The target is the outer membrane protein assembly factor BamE domain-containing protein.

Target sequence: MIGSMKTLFMAVVMTAMVGCATVGKDFATHNVDQIQIGETTRADIQEMFGEPWRTGIEDGKRTWTYGKYKWSAFGDAETTDLVVRFNQDGTVSSYVYNTTE

Starting minibinder: SEEAEMRAMAEKNAKQIIKVLPTREELKEALDNLQYDIDNAGSDKERRAYTILYEILEEHLDNQ

All structures and binding effects here are inferred by computation, not observed in experiments.

The first step changes the binder's loop residue Leu21 to Phe, Glu29 to Tyr in helix 2, and Ala49 to Tyr and Leu53 to Arg in helix 3. The starting design has no reliable pose, so their contacts are unknown. The variant's affinity is estimated to be lower than the start's, and its placement remains uncertain.

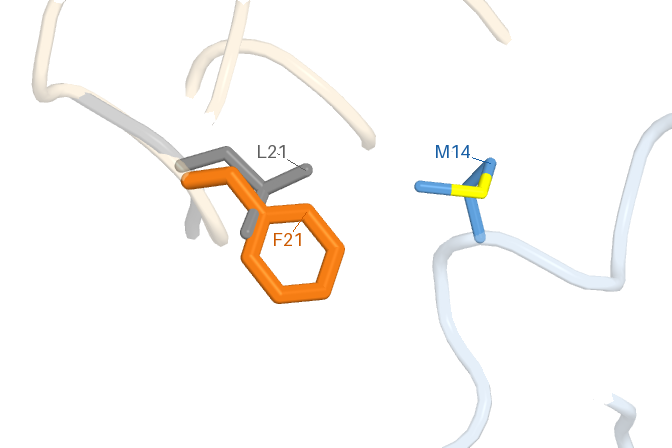
Leu21 to Phe near target Met14, with the old binder overlaid on the new pose, the old side chain gray, the new one orange and target residues blue. Throughout, dashed lines are the polar contacts of just the one model drawn; some don't hold up in repeat predictions, and the text doesn't count them.

Next come Lys12 to Asn and Val20 to Phe in helix 1, with Leu21 to Glu and Leu53 to Ala, again without known contacts. The complex is predicted to form less readily. No dependable pose emerges to explain why.

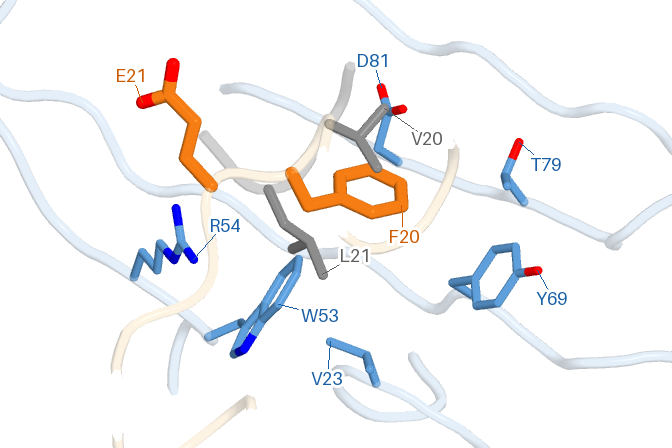
Val20 to Phe and Leu21 to Glu near target Trp53, Arg54 and Tyr69.

Still from the start, Gln16 goes to Arg in helix 1 and Asp37 to Ser in helix 2. The change is computed to be about neutral for binding, and the pose stays unresolved.

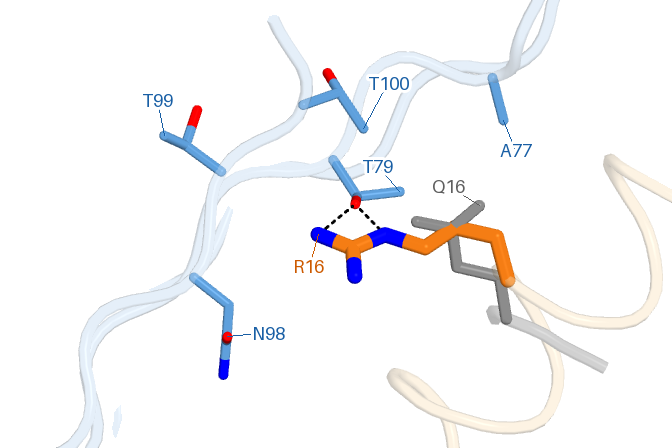
Gln16 to Arg near target Ala77, Thr79 and Thr99.

Another step tries Asn13 to Val in helix 1. Against the start, this variant is predicted to bind more weakly, with no trustworthy contacts to interpret.

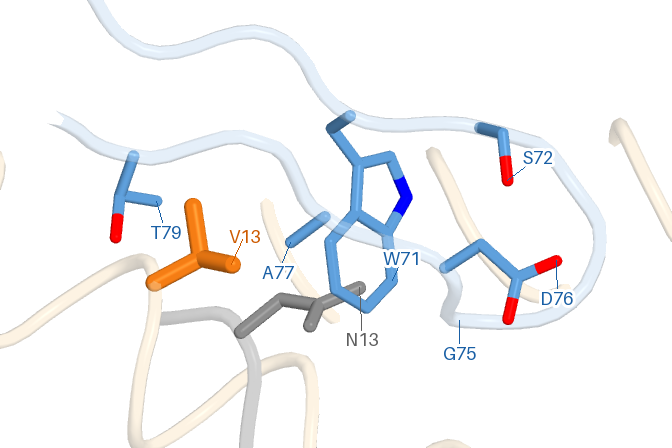
Asn13 to Val near target Trp71, Gly75 and Asp76.

Ala30 to Phe follows, in helix 2 of the still unplaced binder. Affinity is estimated to be higher, and this variant becomes the current lead. The binder now has a credible pose, with Phe30 against the target's Ala21, Val23 and Trp71. The large ring probably anchors it on a hydrophobic patch that alanine is too short to fill.

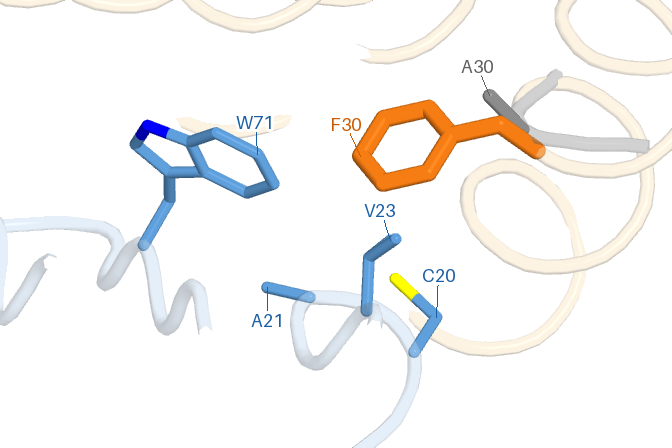
Ala30 to Phe near target Ala21, Val23 and Trp71, with the old binder overlaid on the new pose.

The next step pairs Gln16 to Leu with Tyr50 to Trp in helix 3. Gln16 packs and hydrogen-bonds with target Trp71, while Tyr50 rests on target Ser72 and Ala73. The complex is predicted to form much more readily, and both substitutions join the current lead. Leu16 keeps only the packing, Trp50 additionally reaches target Cys20, and binder Val20 leaves Trp71. More buried nonpolar surface may explain the gain, though neither substitution can be credited alone.

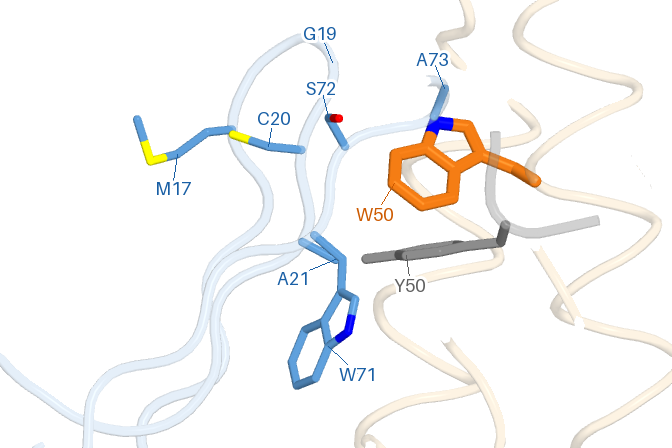
Tyr50 to Trp near target Cys20, Ser72 and Ala73.

Then come Glu29 to Asp and Glu46 to Asn. Glu29 has no stable contact, while Glu46, in helix 3, lies against target Ala73 and Phe74. The change is predicted to hurt binding. Asp29 also makes no lasting contact, and the shorter Asn46 loses Phe74, a possible cost even though binder Trp50 picks up target Trp71.

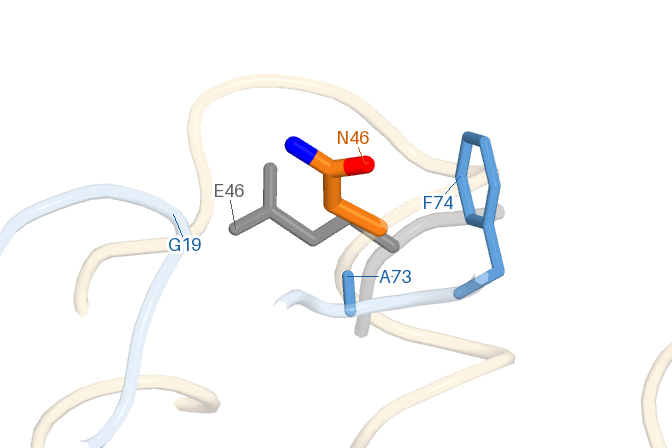
Glu46 to Asn near target Ala73 and Phe74.

Ala49 to Gly removes a methyl group that touches target Ala73 and Phe74. The variant and the current lead are expected to bind about equally, so Ala49 stays. Gly49 only grazes Ala73 and binder Glu46 loses Phe74, but binder Asn13 and Trp50 gain contacts with the target's Gly75 backbone and Trp71, respectively, perhaps compensating.

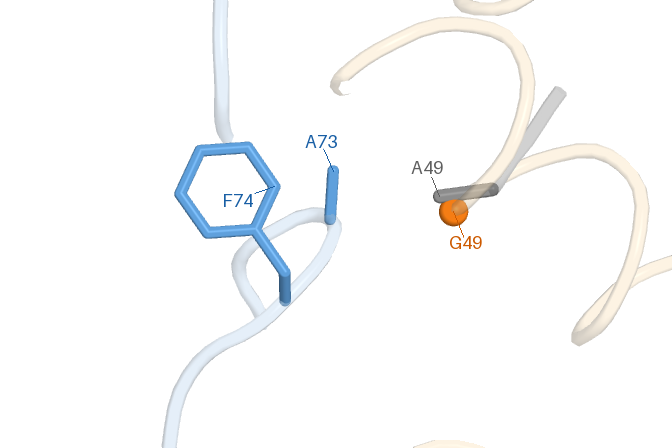
Ala49 to Gly near target Ala73 and Phe74.

In helix 2, Tyr36 goes to Asp and Asp37 to Glu. Tyr36 has no consistent partner, and Asp37 just brushes target Cys20 and Ala21. Estimated affinity is close to that of the current lead, which stands. Asp36 finds no partner and Glu37 only skims target Gly19 and Cys20, so little seems to change at the interface.

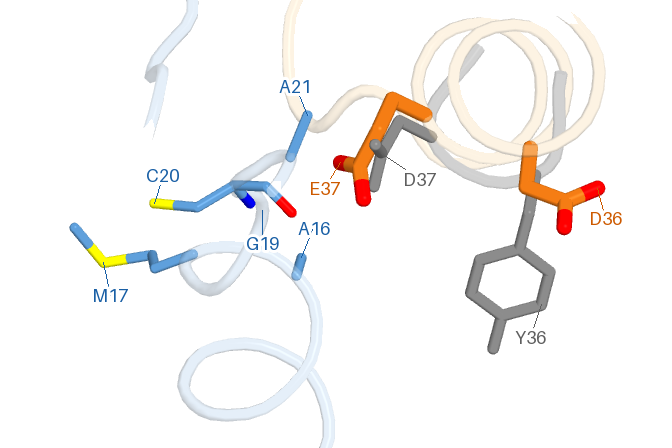
Tyr36 to Asp and Asp37 to Glu near target Ala16, Gly19 and Cys20.

The following step combines Ile17 to Leu, Val20 to Phe, Glu26 to Lys and Ala49 to Arg. Ile17 in helix 1 touches target Trp71, and Ala49 touches target Ala73 and Phe74. Val20 packs against target Trp53 and Tyr69, and its backbone hydrogen-bonds to target Arg54, which also forms a salt bridge with Glu26 in helix 2. The complex is predicted to form far less readily, and the pose becomes unreliable. Crowding and charge repulsion are both plausible causes.

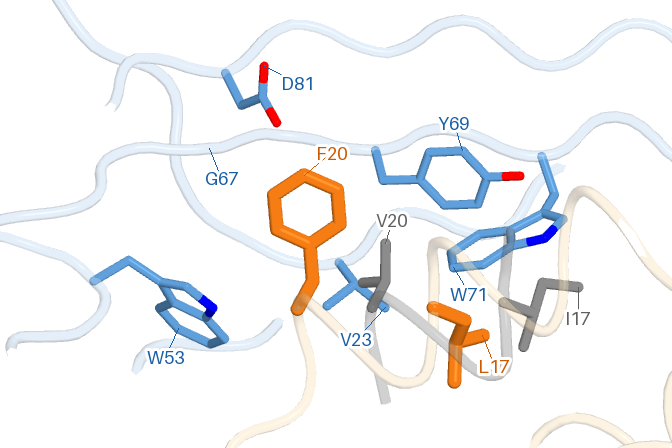
Ile17 to Leu and Val20 to Phe near target Trp53, Tyr69 and Trp71.

Lys45 to Phe replaces a helix 3 side chain that leans on target Phe74. The substitution is computed to hurt binding. Phe45 keeps that contact, binder Glu46 and Trp50 reach target Gly19, and binder Ala49 loses Phe74. These shifts do not clearly explain the result.

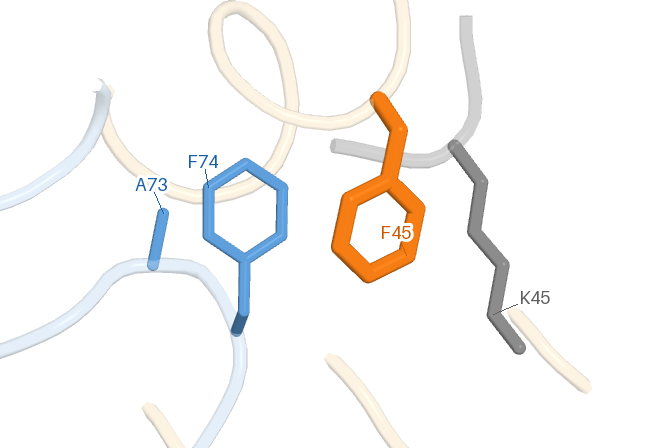
Lys45 to Phe near target Ala73 and Phe74.

Next are Lys12 to Tyr and, in the loop, Pro22 to Leu. Lys12 forms a salt bridge with target Asp76, and Pro22 sits against target Arg54. The variant is predicted to bind far more weakly than the current lead. Leu22 retains Arg54, but Tyr12 has no steady partner. Binder Leu16 leaves target Trp71, while binder Met9 gains target Phe74. Losing the charge pair, proline's rigidity or both may be responsible.

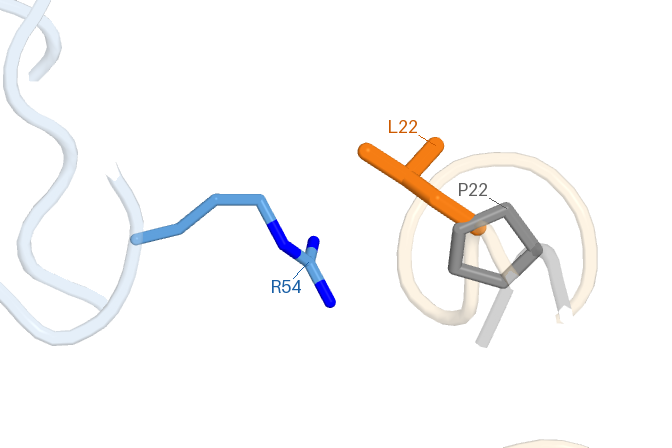
Pro22 to Leu beside target Arg54.

Met6 to Phe in helix 1 comes with Leu16 to Val, Glu26 to Arg and Tyr36 to Arg. Met6 grazes target Phe74, Leu16 touches target Trp71, Glu26 pairs with target Arg54, and Tyr36 is free. Affinity is estimated to be much lower. Phe6 packs against Phe74, Val16 keeps Trp71 and Arg36 stays free. Arg26 loses the salt bridge and meets target Trp53, which binder Val20 leaves. Reversing the charge beside Arg54 is a likely contributor, as in the variant with Lys26.

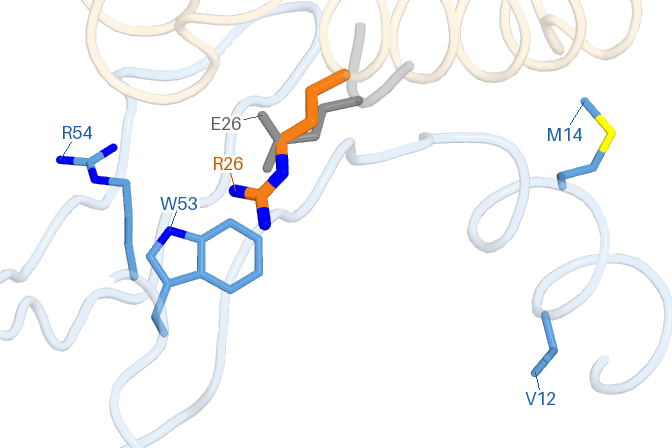
Glu26 to Arg near target Met14, Trp53 and Arg54.

Another step joins Asn33 to Ile in helix 2 with Asp37 to Asn, Lys45 to Phe and Glu46 to Asn. Asn33 has no stable contact and Asp37 only marginal ones, while Lys45 touches target Phe74 and Glu46 both Ala73 and Phe74. The complex is predicted to form more readily, and all four enter the current lead.

Ile33 covers target Met14, Thr15, Ala16 and Ala21, and Asn37 hydrogen-bonds to the target's Cys20 backbone. Phe45 keeps Phe74, while Asn46 keeps only Ala73. Binder Ala49 also loses Phe74, but binder Met6 and Met9 gain it, and binder Asn13 bonds to the target's Gly75 backbone. Since Phe45 and Asn46 appeared in earlier setbacks, the helix 2 pair is the likelier source of the gain, though it is not tested separately.

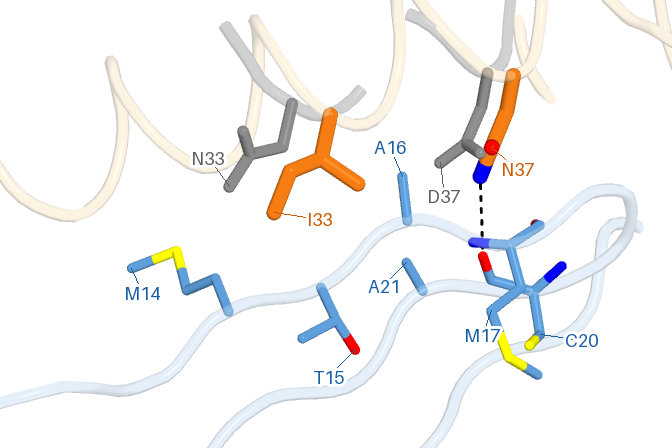
Asn33 to Ile and Asp37 to Asn near target Met14, Ala16, Cys20 and Ala21.

Asn13 to Tyr is then tried with Glu25 to Asp in helix 2. Asn13 touches target Trp71 besides bonding to Gly75, while Glu25 has no regular partner. The change is predicted to hurt binding badly, leaving no dependable pose. Given the earlier result with valine, position 13 may need a compact polar side chain.

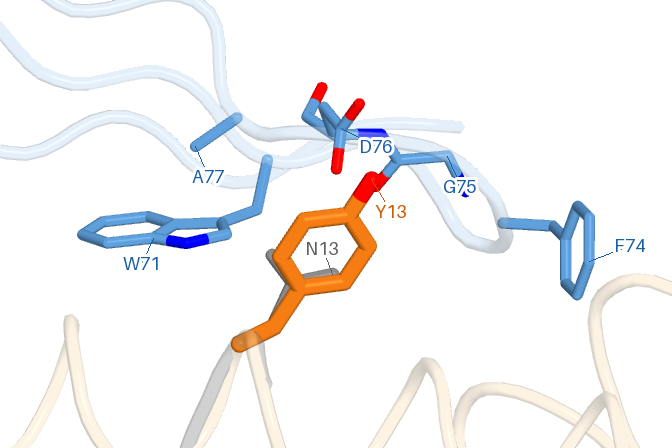
Asn13 to Tyr near target Trp71 and Gly75, with the variant overlaid on the earlier pose.

The next step makes Met9 to Val, Leu21 to Pro, Glu25 to Arg and Phe30 to Tyr. Glu25 is free, Met9 in helix 1 lies along target Phe74 to Asp76, Leu21 touches target Met14 and Val23, and Phe30 contacts those two plus Ala21 and Trp71. The variant is expected to bind far more weakly than the current lead, and its placement is uncertain. Shortened side chains or a buried hydroxyl could each disturb the hydrophobic packing.

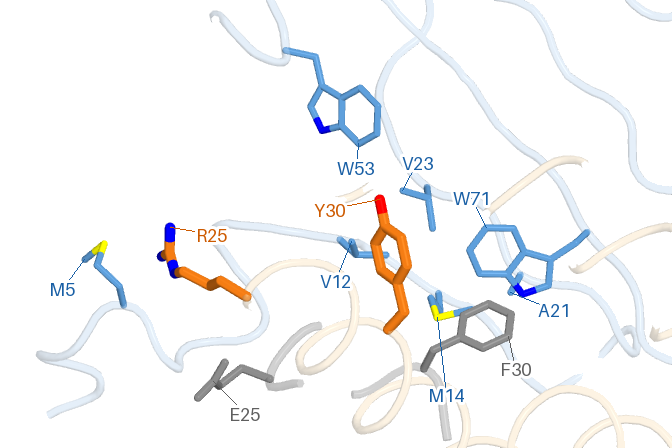
Phe30 to Tyr and Glu25 to Arg near target Met14, Val23 and Trp71.

Ile33 to Leu and Asn37 to Thr alter the residues that cover target Met14 to Ala16 and bond to its Cys20 backbone. Estimated affinity is far lower, with no reliable pose. Although the substitutions look mild, this stretch may depend on isoleucine's shape, asparagine's reach or both.

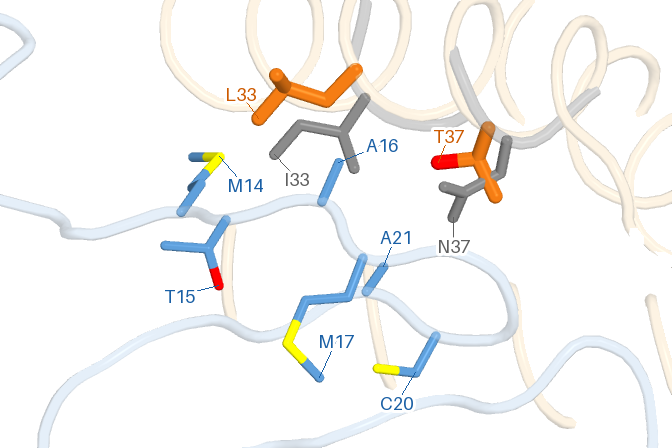
Ile33 to Leu and Asn37 to Thr near target Met14, Ala16 and Cys20, with the variant overlaid on the earlier pose.

Leu16 to Arg revisits a contact with target Trp71. The complex is predicted to form less readily. Arg16 keeps that contact and adds a salt bridge to target Asp81, which may not repay the cost of stripping water from the charges.

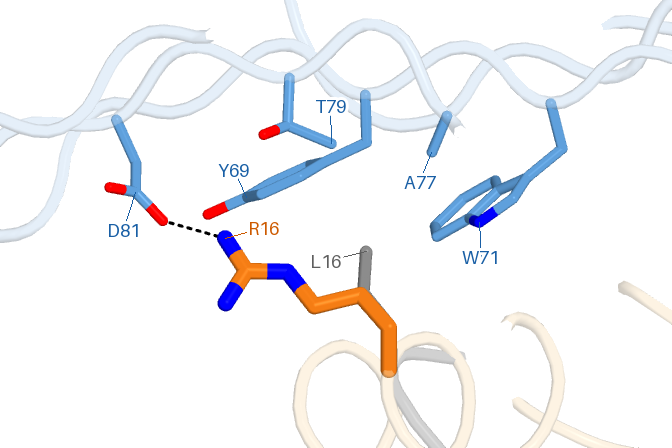
Leu16 to Arg near target Trp71 and Asp81.

Glu5 to Gln in helix 1 accompanies Phe30 to Lys. Glu5 merely grazes target Phe74, whereas Phe30 sits among target Met14, Ala21, Val23 and Trp71. The change is computed to hurt binding severely, and the pose is no longer credible. Placing a charge in that hydrophobic patch is the likelier cause.

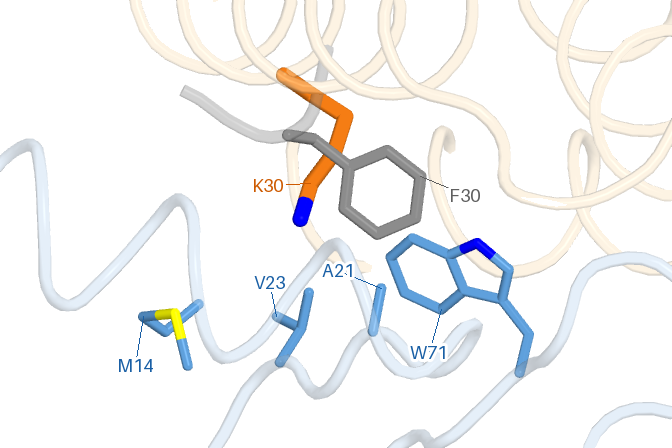
Phe30 to Lys near target Met14, Ala21, Val23 and Trp71.

The best design overall carries Leu16, Phe30, Ile33, Asn37, Phe45, Asn46 and Trp50. It has a confidently modelled interface and is predicted to bind far better than the start.

Final sequence: SEEAEMRAMAEKNAKLIIKVLPTREELKEFLDILQYNIDNAGSDFNRRAWTILYEILEEHLDNQ

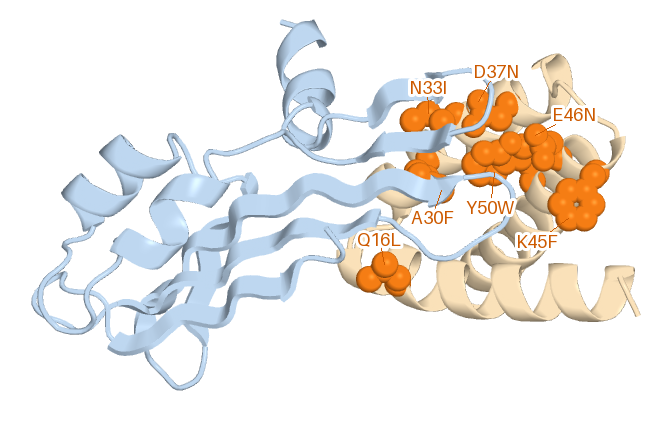
The final complex, with the target pale blue, the binder pale orange and side chains that differ from the start as orange spheres.

For this target, the predictions favor a hydrophobic center, with the best evidence for binder Phe30 against target Met14, Ala21, Val23 and Trp71. Around it, they favor nonpolar binder residues: Leu16 and Ile17 on target Trp71, Val20 on target Trp53 and Tyr69, Ile33 along target Met14 to Ala16, and Trp50 on target Cys20, Ser72 and Ala73.

They also favor matched polar partners, though mostly on evidence from combined substitutions. Binder Lys12 and Glu26 pair with target Asp76 and Arg54, and binder Asn13 and Asn37 bond to the target backbone at Gly75 and Cys20. The changes to avoid are charges at binder positions 16 and 30, a positive residue at 26, and extra bulk at 13 or 20.